# Side-chain changes in a nanobody against a Zona occludens toxin domain protein

The site posed a problem of mixed chemistry. An apolar loop and neighboring aromatic strand residues lay beside a helix rich in lysine and arginine, so a binder had to accommodate both oily surface and positive charge. The target was a Zona occludens toxin N-terminal domain-containing protein from Bacillota, and the binder was a nanobody (VHH). The structures, and the direction of every change in binding, were computed and never checked by experiment.

Target sequence: MSKGYAISIYFGVPGSGKTTFAAYLAKRDLKKKKRVWSNVPITGTYQLDPQTDIGNYMICDGRVIIDEAGIEYNNRNFKNFSDKQNYFYKYHRHNQLDIDIFSQGYDDMDKKLRILAQKLYVVKKSLIPFFVVRKSIKKRVGINEVTKEIIDEYYFVPFSSKYIFAPTLWKMFNTYSRRELPQKDWSVW

Starting nanobody sequence: QVQLQESGGGLVQAGGSLRLSCAASGNTSSIYYTGWYRQAPGKERELVAGIYRSGTIVYADSVKGRFTISRDNAKNTVYLQMNSLKPEDTAVYYCAVLVPDEDDEYEFYPYWGQGTQVTVSS

Computed backbone of the complex, before any changes:
């Protein structure tokens, strides 16, 4: 058993393919009959409100996708982590959860969430048409030798690029076709 | 476990032609995509032409009608025929392939060649 549950953060600008990559992760887990929660509309996932649901409801044995985490956890109205939310993220392995967090920038997100992540990635459009690329990055502690300040340095992991074929995923979050849905299917993405 | 060898670069006068070859070796039956890219000094690497396993072909607008990509599966080789060459086509040309991951059908790994220089004199 080499697979562990992880908190992963994916950085990317708008149009980089972040949502396409989120859809890929959801599709992969849904095919394995695992539950997936998402705060954005991705077909087949449970609708999640991170601010009200995390720490307050049982979420376990699956994957949680949080897009726009810089907005969700940016302190506009004192959106600090509650003790219940901190416990949820810190002990996600006890709940057998993978947690995927998508953000536009490294500094847009709450520092506590960034510290808890085990894996860091950049998502971007690739030079190969119809593909989104995910590259691994790592954080290391550096020291500015002049100021003696402790700084975070980020570097790309060599040979870590993975490419995802995008067109088959676009239907999961761009489709607003004539679906005949019962009125009460609103909570399923 | 795919190795790529580019060949066919060189010096040519404007209006001339060159044919680049990208010969693949190793586990070549899994190749999903082969593409030609170029990088001029001081510029970012850009797509020139690509061919998918399905036979779908893409070209950069700047080379449409002048360049042709083709594939010889028996030789595991992808060619780029470059006609009506212009000085602005001067660059290092790189071959790249995508190979699917053995454990996840949606993930692909890239392999890049070392590049071949194309110089077009005016």
């Amino acid at each position: 058993m080499s697979k562990g549950y992880a908190i992963s953060i994916y950085f990317g600008v708008p149009g980089s393919g972040k949502t396409t990559f989120a859809a890929y992760l959801a599709k992969r887990d849904l095919k394995k009959k695992k539950r997936v929660w998402s705060n954005v509309p991705i077909t087949g996932t449970y609708q999640l409100d991170p601010q009200t649901d995390i720490g307050n409801y049982m979420i376990c044995d699956g994957r949680v996708i949080i897009d726009e985490a810089g907005i969700e956890y940016n302190n506009r109205n004192f959106k600090n982590f509650s003790d219940k939310q901190n416990y949820f993220y810190k002990y996600h392995r006890h709940n057998q959860l993978d947690i995927d967090i998508f953000s536009q920038g490294y500094d847009d997100m709450d520092k506590k969430l960034r510290i808890l992540a085990q894996k860091l990635y950049v998502v971007k459009k690739s030079l190969i048409p119809f593909f989104v690329v995910r590259k691994s990055i790592k954080k290391r502690v550096g020291i500015n030798e002049v100021t003696k300040e402790i700084i975070d340095e980020y570097y790309f992991v060599p040979f870590s690029s993975k490419y995802i074929f995008a067109p088959t995923l676009w239907k999961m979050f761009n489709t607003y076709s004539r679906r005949e849905l019962p009125q009460k299917d609103w909570s399923v993405w | 476990q795919v190795q790529l060898q580019e060949s066919g670069g060189g010096l040519v006068q404007a209006g001339g032609s060159l044919r680049l070859s990208c010969a693949a070796s190793g586990n070549t039956s899994s190749i999903y995509y082969t593409g030609w890219y170029r990088q001029a000094p001081g510029k970012e690497r850009e797509l020139v032409a690509g061919i998918y396993r399905s036979g779908t072909i893409v070209y950069a607008d700047s080379v449409k009608g002048r360049f042709t990509i083709s594939r010889d599966n028996a030789k595991n080789t992808v060619y780029l025929q470059m006609n009506s060459l212009k000085p602005e086509d001067t660059a290092v040309y790189y071959c790249a392939v995508l190979v699917p991951d053995e454990d996840d059908e949606y993930e692909f790994y890239p392999y890049w060649g070392q590049g071949t220089q194309v110089t077009v004199s005016s």

Residues were numbered sequentially along each chain, without an antibody numbering scheme. Each mutant was built from and compared with the template, meaning the best design up to that point. All mutations were in the nanobody, either in its framework or in its three binding loops, CDR1 to CDR3.

## 1. P110M

P110M left predicted affinity essentially unchanged, and the template was kept. The CDR3 proline had rested against target Y163. The longer, flexible methionine preserved that contact and also reached target I128, but the added apolar contact brought no evident benefit.

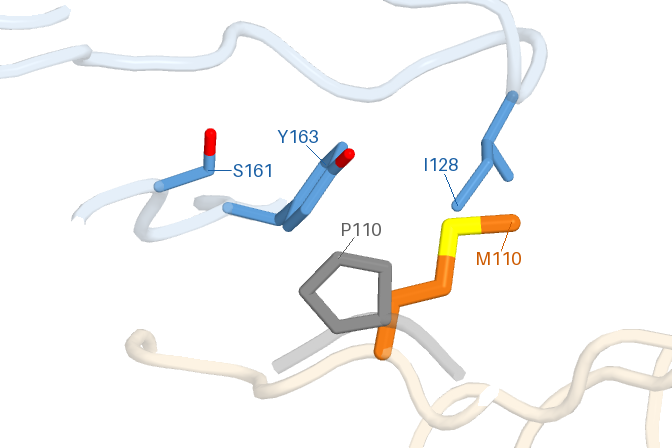
P110M near target I128, S161 and Y163, with the old side chain in gray, the new one in orange and target residues in blue. Here and below, any dashes link polar atoms that lie close in one sampled model; some don't hold up in repeat predictions, and the text doesn't count them.

## 2. F108Y

The F108Y mutant was expected to bind about as well as the template and was not adopted. In CDR3, F108 lay against target F131 and formed a backbone-to-backbone hydrogen bond with target Y163. Tyrosine kept both interactions and added side-chain contact with Y163, suggesting that the position had room for a hydroxyl on the ring.

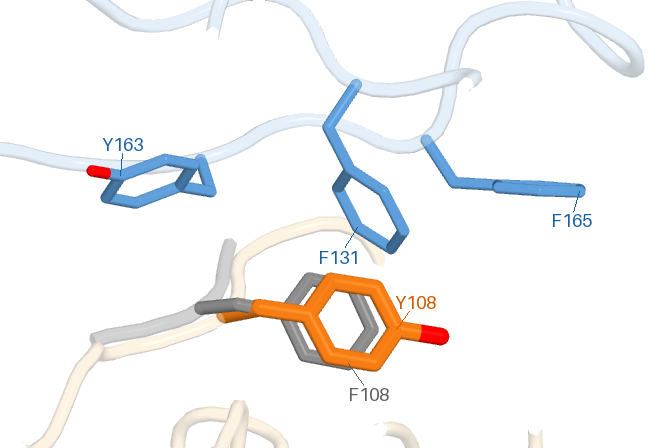
F108Y beside target F131, Y163 and F165.

## 3. F108I

With F108I, predicted affinity decreased sharply. No reliable complex was modelled, so the fate of the contacts with target F131 and Y163 could not be followed. Because tyrosine had been tolerated, the position probably needed a flat aromatic ring, for which the shorter, branched isoleucine was a poor substitute.

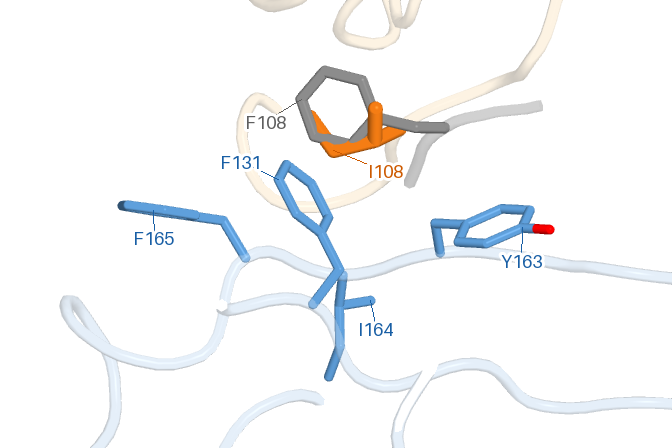
F108I with target F131, Y163, I164 and F165.

## 4. L98P

L98P was expected to be a much weaker binder. At the start of CDR3, leucine had fitted among target I128, F131 and Y163, bridging the loop and strand parts of the site. The mutant could not be placed with confidence. Proline has less reach and constrains the backbone, and either property could have disrupted that bridge.

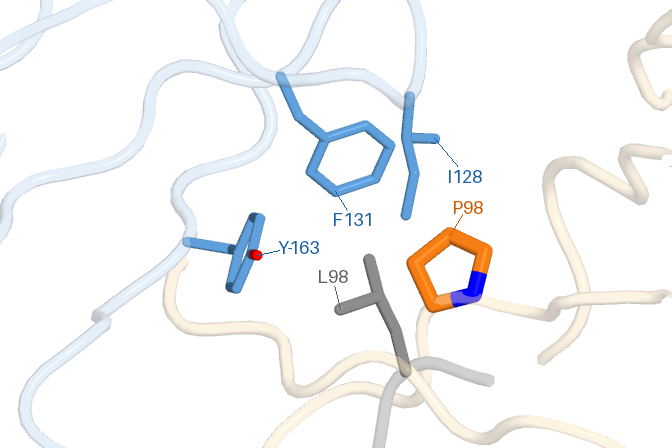
L98P among target I128, F131 and Y163.

## 5. Y33K

Predicted affinity was far lower for Y33K, whose binding mode remained uncertain. The CDR1 tyrosine had covered I128 and P129 in the target loop. Lysine replaced a broad ring with a narrow, charged chain, which was probably ill suited to residues offering no opposite charge.

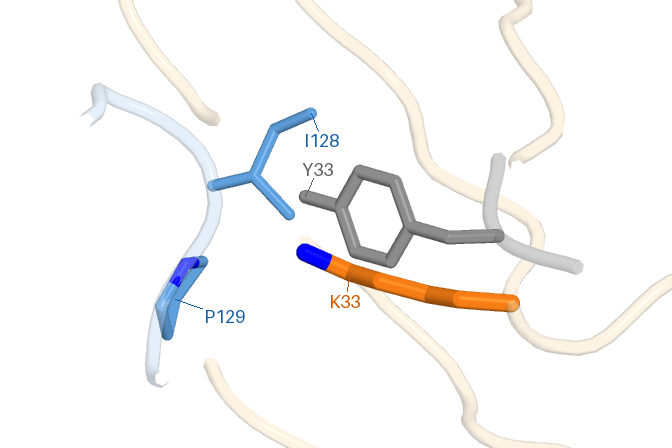
Y33K next to target I128 and P129.

## 6. Y32L

The CDR1 mutation Y32L lowered predicted affinity. Y32 had touched target F131, and no dependable model showed what leucine did in its place. The lost aromatic contact was one possible cause, and a change in how the residue supported CDR1 was another.

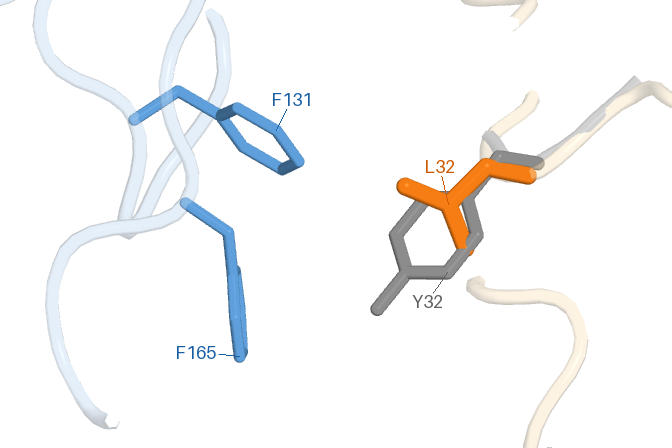
Y32L near target F131 and F165.

## 7. D104F

D104F was expected to be a weaker binder than the template. The CDR3 aspartate had lain against target Y24 and hydrogen-bonded to it, on the basic helix. The mutant's placement was uncertain, but phenylalanine could supply neither that bond nor a negative charge, and its bulk may also have been a liability.

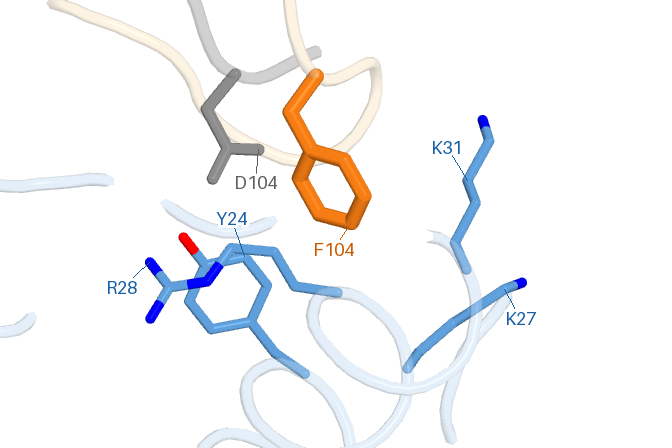
D104F alongside target Y24, K27, R28 and K31.

## 8. L98Y

Predicted affinity decreased with L98Y, though less severely than with proline, and no trustworthy complex emerged. Tyrosine offered ample hydrophobic surface, but its rigid ring and hydroxyl may not have fitted the space that leucine occupied between target I128, F131 and Y163.

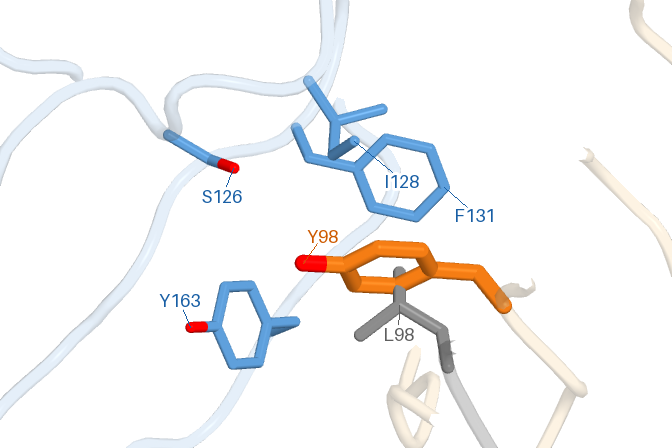
L98Y with target S126, I128, F131 and Y163.

## 9. V58K, P100L and F108Y

The triple mutant V58K, P100L and F108Y had higher predicted affinity and became the template. In CDR2, V58 had only grazed target P129, whereas K58 lay against target F130, as the hydrocarbon part of a lysine can do with an aromatic ring. CDR3 position 100 made no persistent target contact as either proline or leucine. Y108 again added contact with target Y163 while keeping its backbone hydrogen bond and its contact with target F131.

Elsewhere, binder Y32 lost its contact with target F131, and binder D104 lost its hydrogen bond to target Y24. F108Y alone had been neutral, which pointed to the other mutations or to the combination, but no single mutation could be credited.

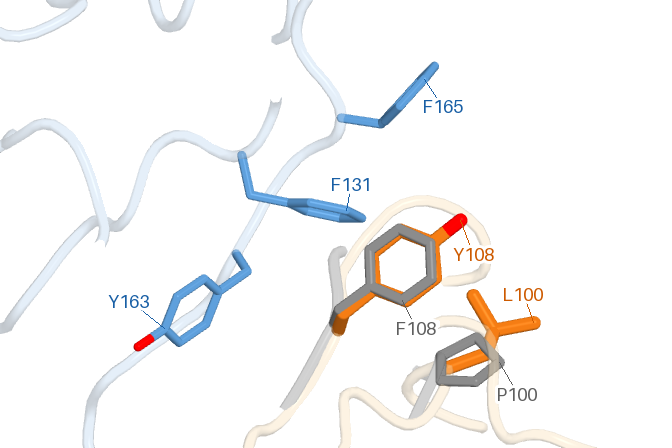
F108Y and P100L, with target F131, Y163 and F165.

## 10. Y33E

Y33E caused a large decrease in predicted affinity, and the mutant had no well-defined position on the target. Glutamate, like lysine earlier, removed the ring that had covered target I128 and P129. The similar result for opposite charges suggested that the problem was lost apolar surface, or charge of either sign beside this loop.

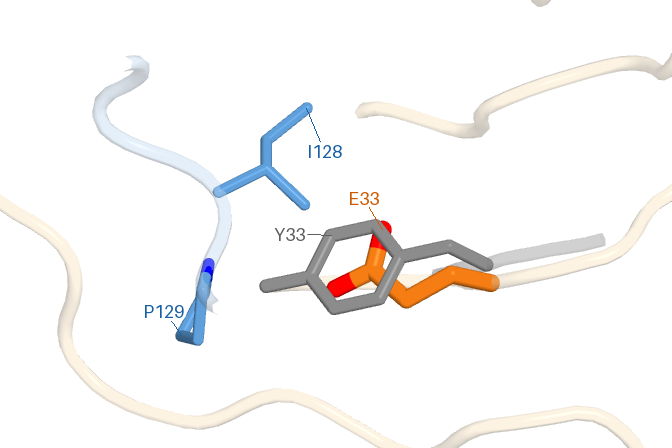
Y33E next to target I128 and P129.

## 11. Y52V

The Y52V mutant was expected to be a weaker binder. The CDR2 tyrosine had hydrogen-bonded to the backbone of target P129 and spread across target P129, F130 and F131. Valine kept only the F130 contact from that set and picked up target F165, while binder T56 also came against F130. These new contacts apparently did not make up for the ring and its hydrogen bond.

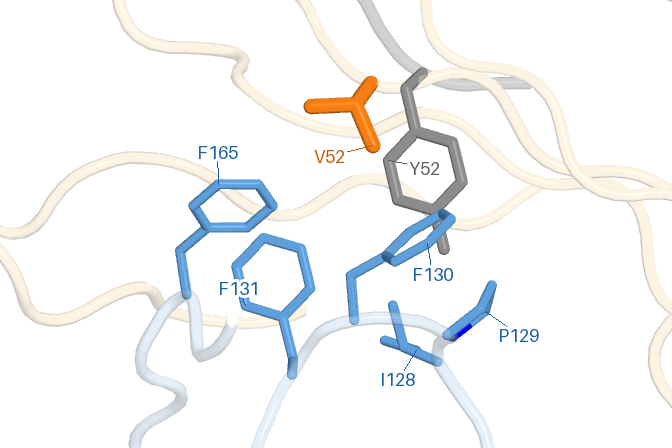
Y52V with target I128, P129, F130, F131 and F165.

## 12. Y52L, Y108P and P110A

Combining Y52L, Y108P and P110A gave a much lower predicted affinity and no credible complex. Leucine could not reproduce the hydrogen bond from Y52 to target P129. Proline at 108 removed both an aromatic ring and the backbone NH available for pairing with target Y163, and alanine at 110 offered less surface to that same tyrosine. The loss could not be apportioned among the three.

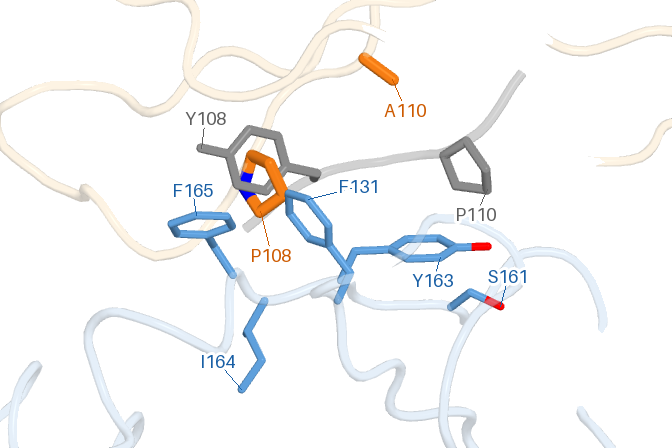
Y108P and P110A beside target F131, S161, Y163, I164 and F165.

## 13. L98S

Predicted affinity fell steeply for L98S, and its mode of binding was unresolved. A small, polar serine would have left the space between target I128, F131 and Y163 largely unfilled. Together with proline and tyrosine, this result suggested that position 98 needed an apolar side chain close to leucine in size and shape.

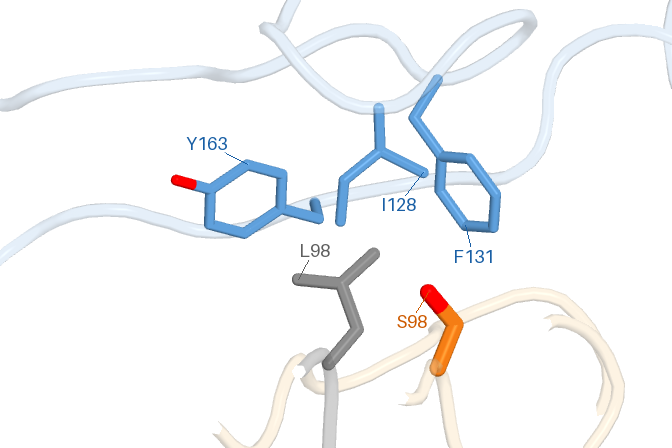
L98S among target I128, F131 and Y163.

## 14. Y109D

Y109D increased predicted affinity and was carried forward. The CDR3 tyrosine had leaned against target K162, and aspartate formed a salt bridge with that lysine. Binder E107 gave up its own salt bridge to K162, while binder D104 regained its hydrogen bond to target Y24. The gain may have reflected a better-placed partner for the lysine, the restored bond, or both.

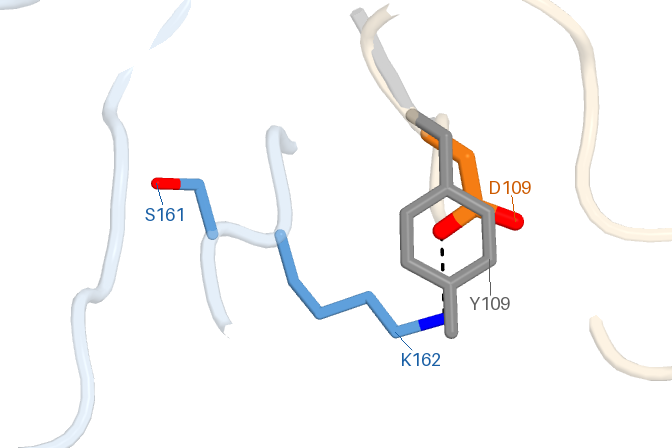
Y109D near target S161 and K162.

## 15. E105K

The charge reversal E105K was expected to be a stronger binder, and it became the new template. The CDR3 glutamate had formed a salt bridge with target K31, whereas lysine made no lasting contact with the target. The contacts did not explain this result, although it suggested that the original ion pair was dispensable.

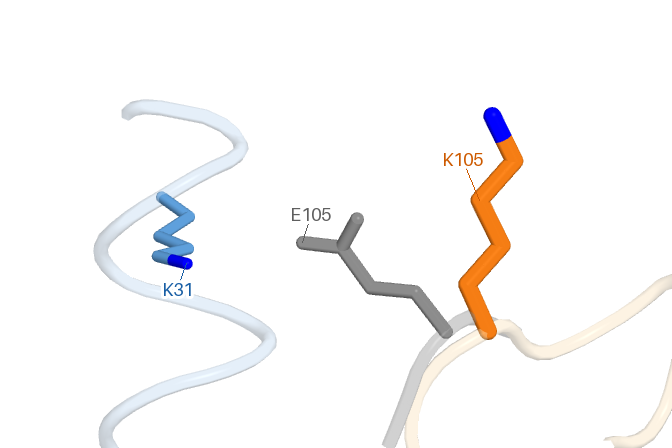
E105K and target K31.

## 16. Y52Q

For Y52Q, predicted affinity was much lower, and the complex could not be modelled reliably. Glutamine could in principle donate a hydrogen bond to the backbone of target P129, but it lacked a ring to cover P129, F130 and F131. Since valine had also lowered predicted affinity, the position appeared to favor tyrosine's combination of a broad apolar face and a polar tip.

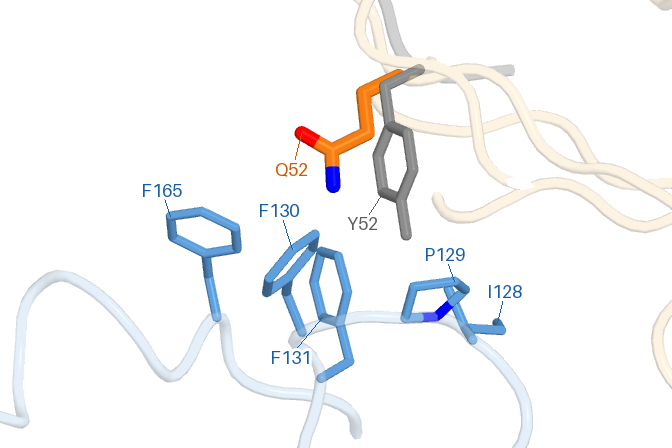
Y52Q with target I128, P129, F130, F131 and F165.

## 17. E107L

Predicted affinity increased with E107L, which was taken into the template. The CDR3 glutamate had touched and hydrogen-bonded to target Y24 and formed salt bridges with target R28 and R134. Leucine surrendered the polar interactions and settled against target Y24 and K162, while binder Y106 gained contacts with target K27 and R28. Apolar contact with the ring and the stems of the basic side chains may have been worth more than ion pairs, which carry a cost for displacing water.

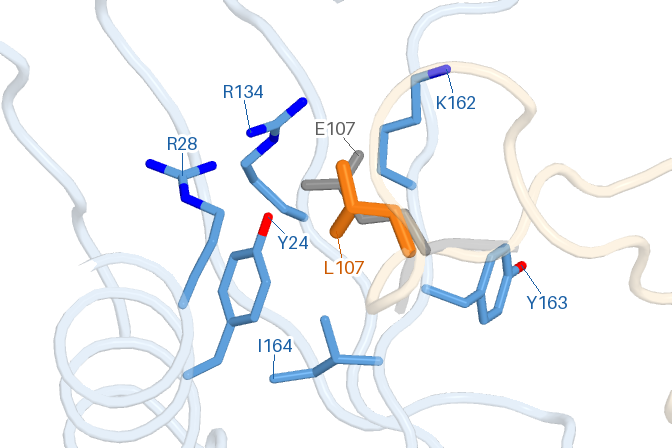
E107L with target Y24, R28, R134, K162, Y163 and I164.

## 18. S30G

S30G made no appreciable difference to predicted affinity and was not retained. Neither serine nor glycine at this CDR1 position made sustained contact with the target. Binder Y32 recovered its contact with target F131, without any evident benefit.

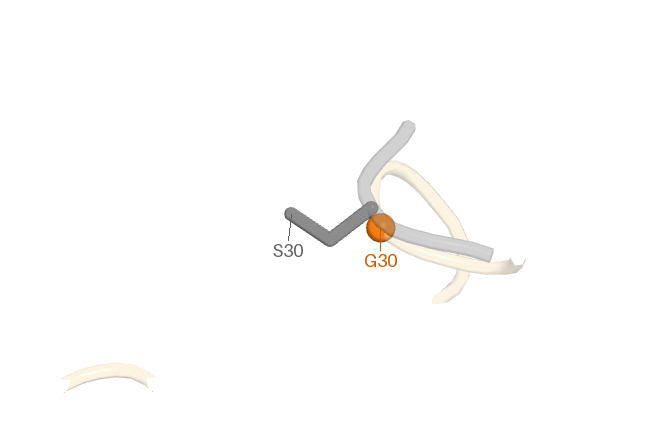
Close-up of S30G, with no target residue near enough to be drawn.

## The final design and what the site favored

The best design was the template established by mutant 17. It carried V58K, P100L, E105K, E107L, F108Y and Y109D. Its interface was modelled with confidence, and its predicted affinity was far higher than that of the starting nanobody.

Final nanobody sequence: QVQLQESGGGLVQAGGSLRLSCAASGNTSSIYYTGWYRQAPGKERELVAGIYRSGTIKYADSVKGRFTISRDNAKNTVYLQMNSLKPEDTAVYYCAVLVLDEDDKYLYDPYWGQGTQVTVSS

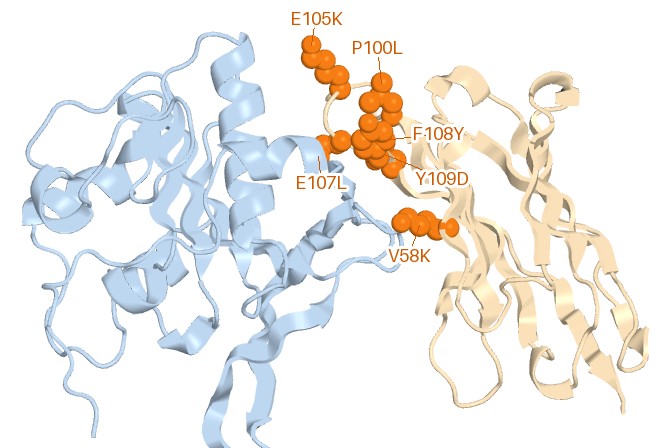
The whole final complex, with the target in pale blue, the binder in pale orange and side chains that differ from the start as orange spheres.

On the target's apolar loop and strands, the predictions favored closely fitted hydrophobic side chains. These were tyrosine at binder position 33 over target I128, tyrosine at 52 against target P129 and F130 with a hydrogen bond to the loop backbone, and leucine at 98 between target I128, F131 and Y163. Position 108 favored phenylalanine or tyrosine, with its backbone paired to target Y163. Binder K58 and P110 added contacts nearby. Framework Y37, R45 and L47, which were never varied, held target L127 and P129.

On the basic side, the predictions favored selective placement of acids. Binder D104 engaged target Y24 and R28, and binder D109 paired with target K162, as did the untested D101. Beside them, binder Y106 lay along the helix and leucine was preferred to glutamate at 107. Salt bridges were not a dependable guide, since predicted affinity rose when those at 105 and 107 were removed.

The predictions argued against charge at binder position 33, replacing the rings at 32, 52 or 108, putting a smaller or much bulkier residue at 98, and exchanging the acid at 104 for a large hydrophobe.